# Binder notes: ribosome-binding factor A

The target is ribosome-binding factor A from an unclassified Candidatus Omnitrophota; the sequence shown may be one domain of it. Every structure and every binding call on this page comes from computation, not from measurement.

Target sequence: MDRIEKVNEQMKREISHILQADLKDPRVQLSTITQVVVSRDLRHAKVSFSVLGDAKKVREAQESLNKARGYIRKLIGERINLRYTPEIDFVYDKSIEYSARIEQALEEIKNEHKEDPSNH

Starting binder, the first working design: HSPPLRLALKRMGDLKKMFEKYKVSEEQAEFMLANFYINFRQGLSPKDRKEFLQRMRKLYPEVMAIVKAKNQ

Predicted complex (target, then binder):
């Protein structure tokens, strides 16, 4: 359990970096990894992503991520010392919980005076 | 700055450069800023989270200005 959670977080960080730094597709670079869940046998990873836009934007992001899947897995295998690199399955994250976290986060970074009303 | 805070601040710079490079909608920029905040605050101490939040509050109007200029 603790080992699986560490692998989940390590993969999340590394995949996020790969999308931002190692790929040249804006649809992929503008996608965000929201969660990684690796199977208990470490053979499969469900990688949840989010992108803002309509169904077409989601399909385009899904397709681009799928095309890059082998390359991303190769980079993961080179950068994370695992005996077997998990196969990656990219899944669109529709969760209401994550959407609520986004709205809360945005309010926090926009509302500079709300938590410090005595700032003169 | 602690090593985790230093990394977060460095990645803030990288994120800002991406907005200077690519044209995105205001809605998309806000989504990406919120995601960045969520992901990078997670590893910070309470003290460093306060500093990170103040830095994000300064970054937000800077990014929105860049995005609006590119969308004209």
């Amino acid at each position: 359990m603790d080992r699986i959670e560490k692998v989940n977080e390590q993969m999340k960080r590394e995949i996020s970096h790969i999308l931002q730094a190692d790929l040249k597709d804006p649809r992929v670079q503008l996608s965000t990894i929201t969660q990684v869940v690796v199977s208990r046998d470490l053979r499969h990873a469900k990688v949840s992503f989010s992108v803002l836009g309509d169904a077409k934007k989601v399909r385009e992001a899904q397709e681009s991520l799928n095309k890059a899947r082998g390359y991303i897995r190769k980079l993961i295998g080179e950068r994370i010392n695992l005996r077997y690199t998990p196969e990656i399955d990219f899944v669109y994250d529709k969760s209401i919980e994550y959407s609520a976290r986004i709205e809360q986060a945005l309010e926090e970074i926009k509302n500079e005076h709300k938590e410090d009303p005595s700032n003169h | 700055h602690s090593p985790p805070l230093r990394l977060a601040l460095k990645r803030m710079g990288d994120l800002k450069k991406m907005f200077e490079k690519y044209k995105v909608s205001e809605e998309q920029a806000e989504f990406m800023l919120a995601n960045f905040y969520i992901n990078f605050r997670q590893g910070l101490s309470p003290k460093d989270r306060k500093e990170f939040l103040q830095r994000m509050r300064k970054l937000y109007p800077e990014v929105m200005a860049i995005v609006k200029a590119k969308n004209q």

## The middle of helix 2

The first variant carries two substitutions on helix 2 of the binder, E27Y and E30L. Binding to the target after E27Y and E30L is predicted to be reduced, so the working design stays as it was. In that design, binder E27 lies against L52, in a target loop. Binder E30 rests on L106 and forms a salt bridge with K110, both on a target helix. The model cannot place either new side chain with confidence, so there are no new contacts to read. One likely factor is that leucine has no charge to offer K110, but E27Y came along with it and may share the blame.

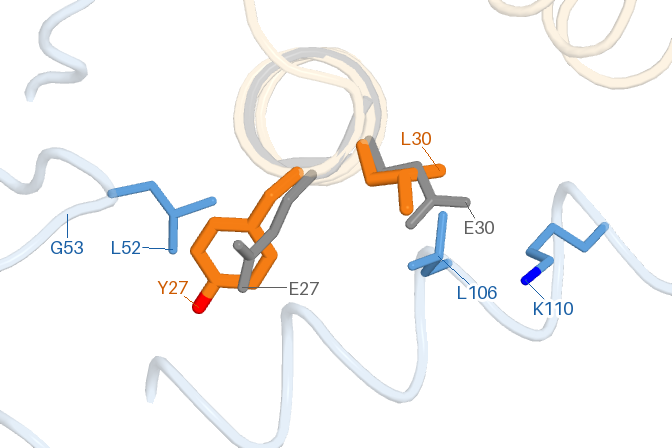
Close-up of E30L and E27Y laid onto the earlier design's pose, with the old side chains gray, the new ones orange and the target's L52, G53, L106 and K110 blue. Only one of the repeated predictions is pictured each time, with dashes for its possible hydrogen bonds; a bond that most other predictions lack is treated as absent in the text.

The next variant also changes helix 2, with E27R and I38V. When E27R and I38V are modeled together, the complex with the target is essentially unaffected, and neither is carried forward. Binder I38 sits against R101, I102 and A105 on a target helix; V38 keeps the first two and loses A105. R27 leaves L52 for I96, and its backbone hydrogen-bonds to Y98. Around them, F31 loses S50, A34 loses I102, N39 loses its hydrogen bond to K12, and binder R41 comes near the like-charged R101. Valine is only slightly smaller than isoleucine and just as greasy, which probably helps to keep the prediction level.

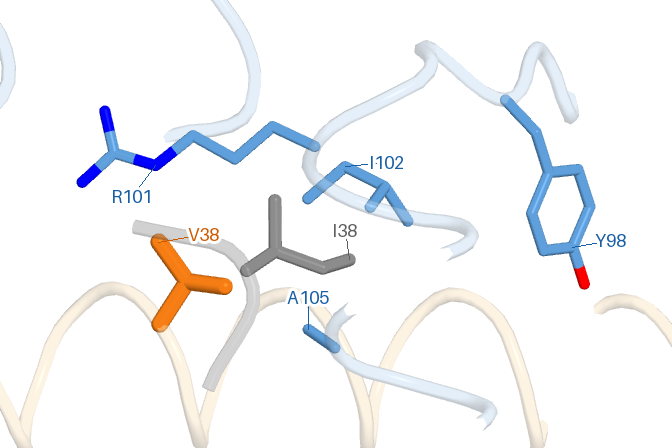
Close-up of I38V beside the target's Y98, R101, I102 and A105.

D14Q, on helix 1, and Q28E, on helix 2, come next. Against the target, D14Q with Q28E makes for a binder predicted to be about equal to the working design, which is kept. D14 has only a faint contact with target Q20, and Q14 has no lasting one. The side chain of Q28 hydrogen-bonds to the backbone of L30; E28 gives that up and forms a salt bridge with the target's K57 instead. Elsewhere, binder R57 gains contact with N111, while N39 loses its hydrogen bond to K12. The new pairing of opposite charges may offset the lost bond to L30.

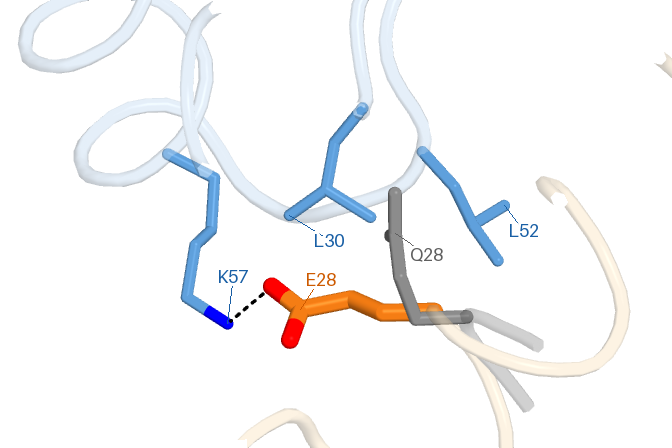
Close-up of Q28E beside the target's L30, L52 and K57.

## From the loop to helix 3

This variant joins three substitutions: H1S at the start of the chain, Q28E on helix 2 and R57K on helix 3. Predicted binding of the target by this binder after H1S, Q28E and R57K deteriorates badly, and the working design stands. H1 has no lasting contact to lose. Q28 holds the backbone of L30, as before. R57 uses its side chain to hydrogen-bond to the backbone of E108 and N111, and it also lies against I109 and E112. None of the new side chains is placed with confidence. Lysine keeps arginine's positive charge, and Q28E is predicted to be harmless alongside D14Q, so the contacts do not explain a fall this large.

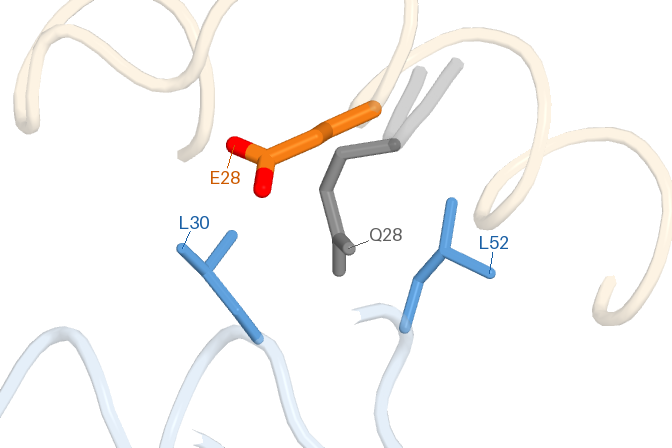
Close-up of Q28E laid onto the earlier design's pose, beside the target's L30 and L52.

Y22K, in the loop after helix 1, is now paired with N35V on helix 2. Binding to the target after Y22K and N35V is predicted to be about unchanged, and the pair is not carried forward. Y22 rests on P26 and Q29 and hydrogen-bonds to Q29; K22 keeps only the hydrogen bond. N35 hydrogen-bonds to T32, on a target strand, and to Y98, on a helix, and it touches I102 as well. V35 still lies against T32 and Y98 but has no hydrogen bond to either. Nearby, R11 gains a salt bridge with E14, F31 reaches T32, and N39 rests on K12. These gains may balance the lost polar contacts, which would mean that asparagine's hydrogen bonds are not essential here.

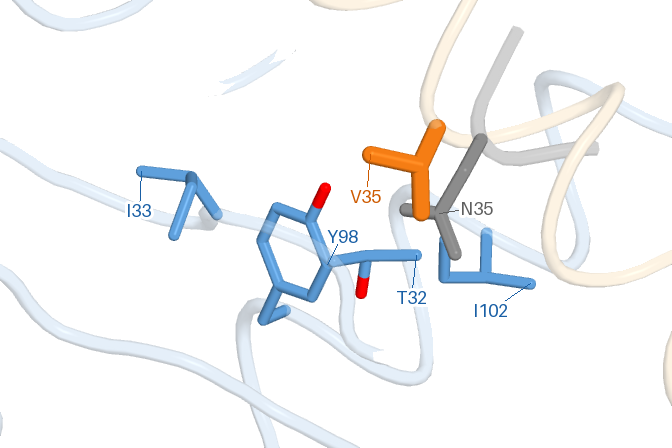
Close-up of N35V beside the target's T32, I33, Y98 and I102.

Three substitutions follow, one on each helix: D14N, E30Q and R57E. When D14N, E30Q and R57E are modeled, the complex with the target is strongly destabilized, and the working design is retained. D14 has little contact to begin with. E30 holds K110 through a salt bridge, and R57 sits along E108, I109, N111 and E112. The model gives no trustworthy position for any of the replacements. A reasonable inference is that glutamate at 57 puts a negative charge near the target's own E108 and E112, where arginine offered a positive one. The variant does not separate this from the other two changes.

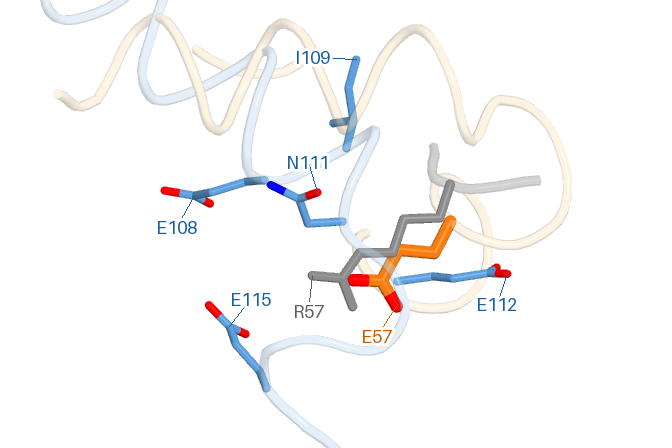
Close-up of R57E laid onto the earlier design's pose, beside the target's E108, I109, N111, E112 and E115.

## Helix 1 beside Q20, Q29 and L30

D14N returns, this time with its neighbor L15K. Against the target, D14N with L15K makes for a much worse binder by prediction, and both are dropped. D14 and L15 each have only a slight contact with Q20, on a target helix, and neither N14 nor K15 settles into a dependable position. With so little contact at stake, the interface does not account for the size of the drop.

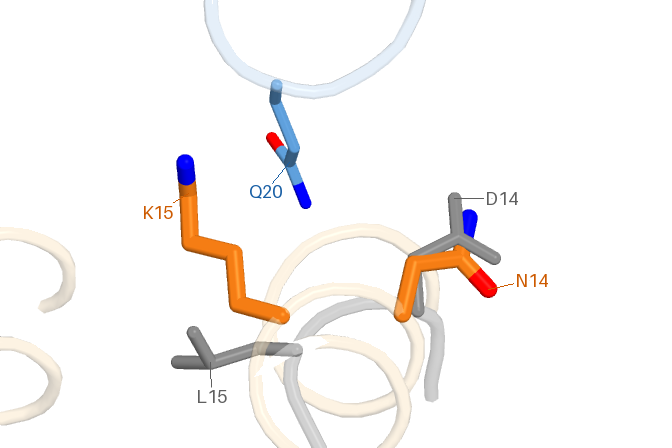
Close-up of L15K and D14N laid onto the earlier design's pose, beside the target's Q20.

M18F, further along helix 1, is tried with P61K on helix 3. Predicted binding of the target by this binder after M18F and P61K improves, and both substitutions enter the working design. M18 has no lasting contact with the target, whereas F18 lies against Q29 and L30. Position 61 has no lasting contact before or after, though the nearby Y60 gains I109. Phenylalanine is larger than methionine and aromatic, which plausibly lets it cover a patch that was left open. The credit cannot be divided with certainty, since P61K arrived at the same time.

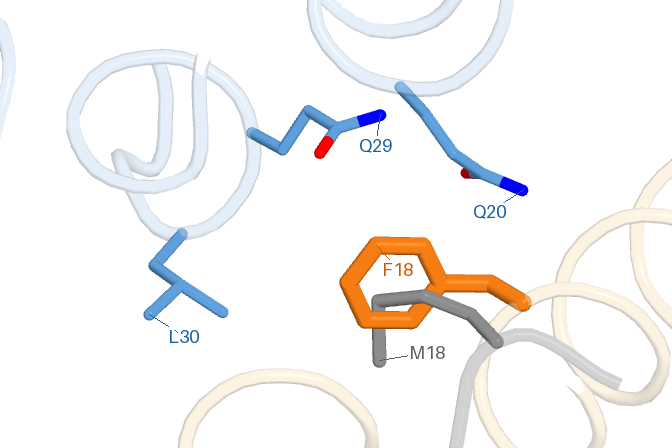
Close-up of M18F beside the target's Q20, Q29 and L30.

## Position 57 and its partners

D14L and R57K are now made on the improved design. Binding to the target after D14L and R57K is predicted to stay about the same, and the working design does not change. D14 now grazes H17, and L14 does the same. R57 hydrogen-bonds to the backbone of E108 and rests on I109 and N111; K57 keeps only I109. Both residues are positively charged, which may be why losing the other contacts costs so little.

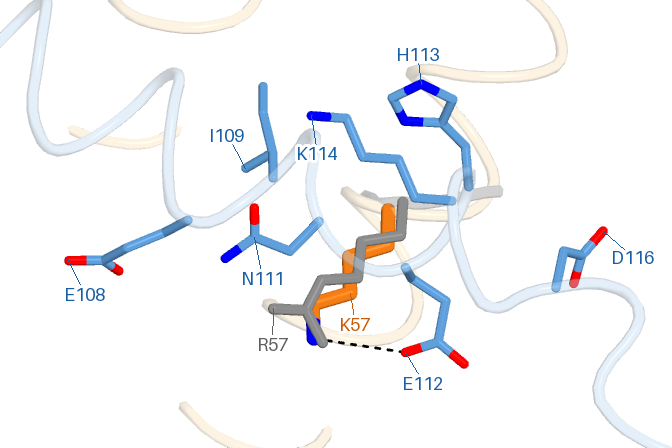
Close-up of R57K beside the target's E108, I109, N111, E112, H113, K114 and D116.

R57K appears again, with F40D at the end of helix 2 and R49M on helix 3. When F40D, R49M and R57K are modeled, the complex with the target is largely unaffected, and none of them is kept. F40 lies against the target's R13, while D40 has no lasting contact. Position 49 touches nothing dependably with either residue. K57 rests on I109 and N111 and hydrogen-bonds to N111, in place of arginine's bond to E108. Binder L53 loses I109, and R41 moves near the like-charged R101. The new bond to N111 may help K57 stand in for arginine.

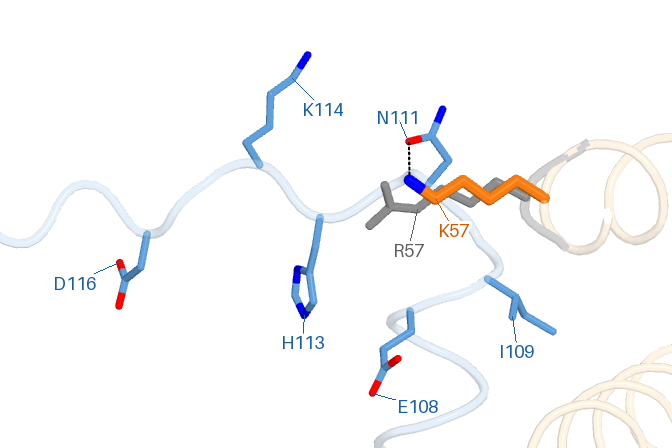
Close-up of R57K beside the target's E108, I109, N111, H113, K114 and D116.

In the next variant R57K is paired with N35G on helix 2. Against the target, N35G with R57K makes for a much better binder by prediction, and both join the working design. N35 was resting on T32 and hydrogen-bonded to Y98; G35 only brushes T32, Y98 and I102. K57 lies against I109 and N111, and its side chain hydrogen-bonds to the backbone of N111. Elsewhere N39 gains a hydrogen bond to S16, Q42 gains one to K12, and Y60 reaches L106. Glycine takes up very little room, which may let its neighbors settle against the target. R57K left the prediction level in two other combinations, so N35G is the likelier source of the gain, although it was not tested alone.

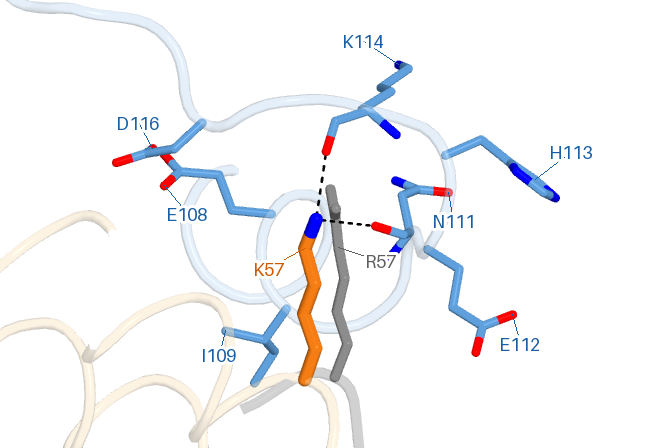
Close-up of R57K beside the target's E108, I109, N111, E112, H113, K114 and D116.

## Helix 2 by Y98, helix 1 by H17

Helix 2 now takes G35R and I38M. Predicted binding of the target by this binder after G35R and I38M deteriorates sharply, and the working design is left alone. G35 sits lightly beside T32, Y98 and I102, and I38 covers R101, I102 and A105. Neither new side chain can be placed reliably. Arginine is long and charged, and it probably does not fit where glycine sits so close to the target. The part played by I38M is unknown.

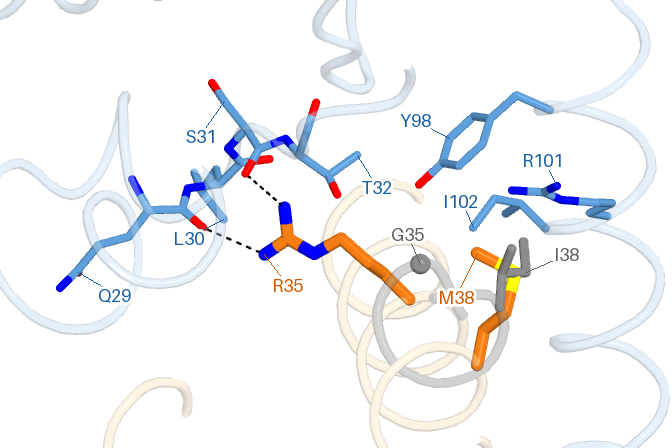
Close-up of I38M and G35R beside the target's Q29, L30, S31, T32, Y98, R101 and I102.

R11L, on helix 1, is combined with E27F on helix 2. Binding to the target after R11L and E27F is predicted to be greatly reduced, so the working design holds. R11 forms a salt bridge with E14 and rests on H17; L11 keeps H17 but has no charge for E14. F27 has a weaker hold on L52 than E27 had. The losses spread, with Q28 giving up L52 and its bond to the backbone of L30, and D14 giving up H17. The missing charge at position 11 is a plausible contributor, but the two substitutions are not separated.

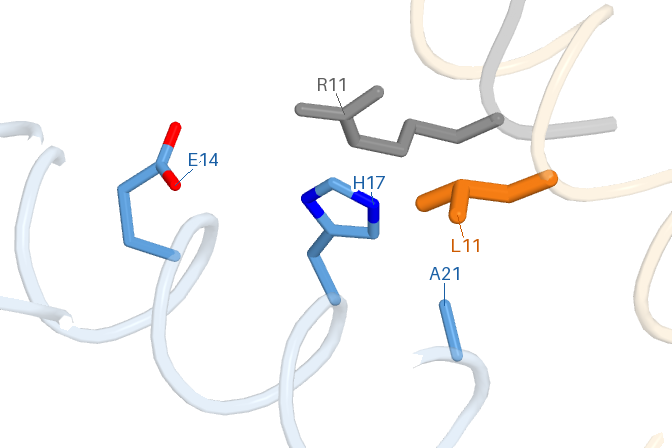
Close-up of R11L beside the target's E14, H17 and A21.

## The polar end of helix 2

This variant has Y22N in the loop, with F40D and Q42E at the end of helix 2. When Y22N, F40D and Q42E are modeled, the complex with the target is stabilized, and all three are carried forward. Y22 had only a faint contact with Q29, and N22 has none that lasts. D40 still lies against R13, as F40 did. Q42 hydrogen-bonds to E9 and K12, and its backbone to R13. E42 instead forms salt bridges with K12 and R101, though it also sits near the like-charged E9. Binder R11 moves against R13, D14 loses its packing on H17, and Y60 loses L106. Negative side chains suit a patch containing K12, R13 and R101, which may explain the gain, but the three changes came as a set.

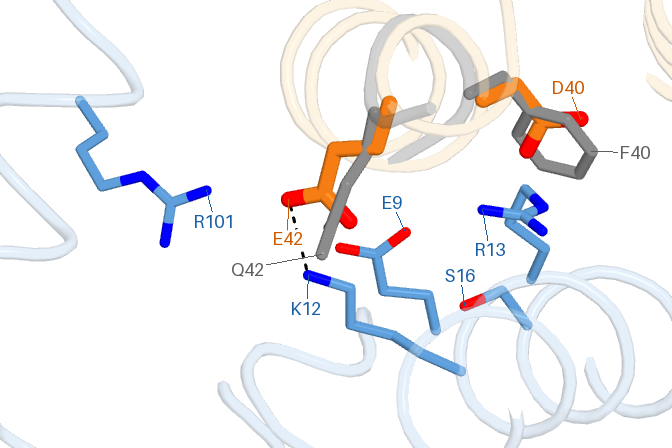
Close-up of Q42E and F40D beside the target's E9, K12, R13, S16 and R101.

## Contacts along the target's last helix

E30Q and A34S, on helix 2, are joined by K57N on helix 3. Against the target, E30Q, A34S and K57N make for a worse binder by prediction, and the working design is kept. Q30 still rests on L106 but loses the salt bridge with K110. S34 keeps I102 and trades its contact with L106 for a hydrogen bond to that residue's backbone. K57 lies against I109 and N111; N57 hydrogen-bonds to the backbone of I109 and touches E112. Further off, D40 loses R13 and E42 loses its salt bridge with R101. The simplest inference is that charge is missed at 30 and 57, where both replacements are neutral.

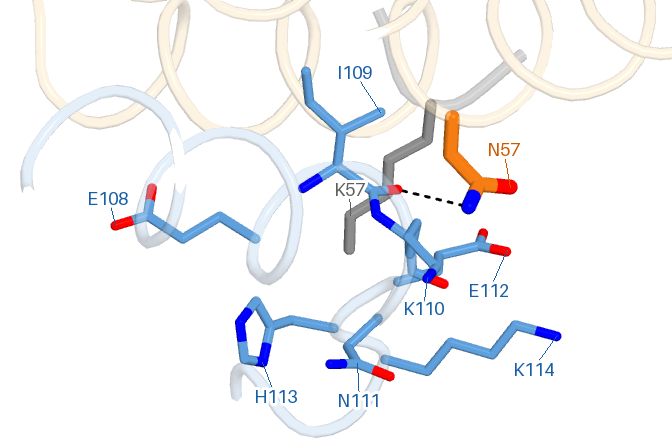
Close-up of K57N beside the target's E108, I109, K110, N111, E112, H113 and K114.

## The hydrophobic face of helix 2

D14K on helix 1 is tested with F31I on helix 2. Predicted binding of the target by this binder after D14K and F31I deteriorates severely, and neither is adopted. F31 is surrounded by T32, S50, V51, L52, Y98 and I102, and I31 keeps only L52. D14 hydrogen-bonds to H17, and its backbone to Q20; K14 merely grazes A21. L15 also loses Q20, F18 loses L30, and Q28 loses the backbone of L30. Isoleucine is smaller than phenylalanine and not aromatic, so it probably cannot fill the same space, though D14K may add to the damage.

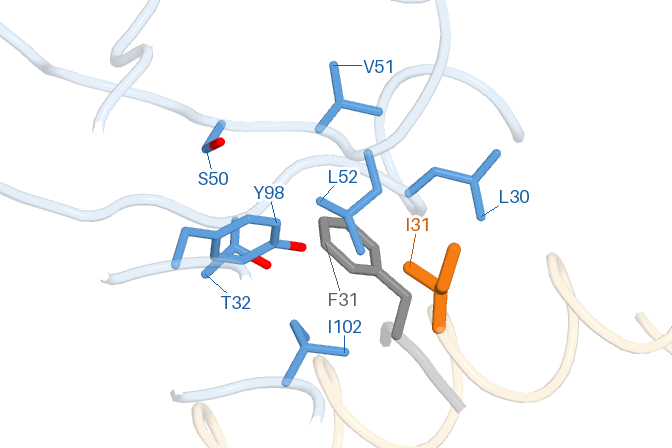
Close-up of F31I beside the target's L30, T32, S50, V51, L52, Y98 and I102.

A34Y and Y37K sit close together on helix 2. Binding to the target after A34Y and Y37K is predicted to be far weaker, and the working design remains in place. A34 fits against I102 and L106, and Y34 touches both as well as A105. Y37 rests on A105, E108 and I109 and hydrogen-bonds to E108. K37 forms a salt bridge with E108, hydrogen-bonds to the backbone of A105 and keeps I109. R11 and N39 gain contacts around H17, K12 and S16, while D14 loses its bond to H17 and I38 loses R101. Contacts are gained, yet the prediction falls, perhaps because tyrosine is too bulky where alanine fits closely.

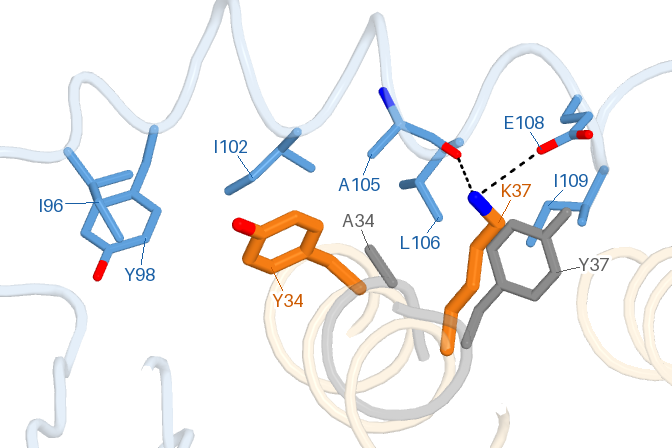
Close-up of A34Y and Y37K beside the target's I96, Y98, I102, A105, L106, E108 and I109.

## The overall best design

The best design overall is the one with M18F, P61K, N35G, R57K, Y22N, F40D and Q42E. It is predicted to bind far better than the starting binder, and its modeled interface is confident.

Best binder: HSPPLRLALKRMGDLKKFFEKNKVSEEQAEFMLAGFYINDREGLSPKDRKEFLQRMKKLYKEVMAIVKAKNQ

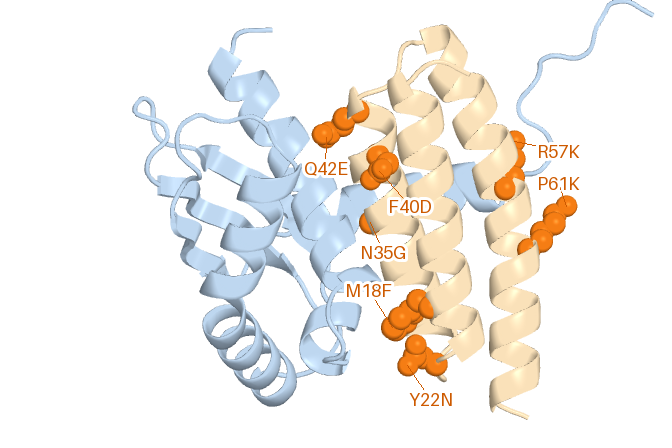
The whole final complex, with the target pale blue, the binder pale orange and the side chains that differ from the start shown as orange spheres.

## What this target wants from a binder

The predictions favor a binder whose helix 2 carries the center of the interface. Position 31 appears to need a large aromatic side chain among T32, L52, Y98 and I102. Position 34 seems to want something as small as alanine, and position 35 something small too: glycine came with the largest gain, valine was tolerated, and arginine came with a steep fall. At 38, isoleucine or valine looks suitable, while methionine was seen only beside G35R. Tyrosine is the safer choice at 37.

Charge matters around that center. Glutamate at 30 faces K110, and every variant that removed it was predicted to be worse, though always in company. Acidic residues at 40 and 42 suit K12, R13 and R101. Position 57 seems to want a positive charge near E108 and E112; lysine serves about as well as arginine in most combinations, and the variants with glutamate or asparagine there fared worse.

On helix 1, phenylalanine at 18 is favored against Q29 and L30, and arginine at 11 is worth keeping near E14. Positions 14, 27 and 28 gave mixed results in mixed company and support no firm rule. What the predictions advise against is bulk at 34 and 35, a smaller side chain at 31, and a lost or reversed charge at 30 and 57.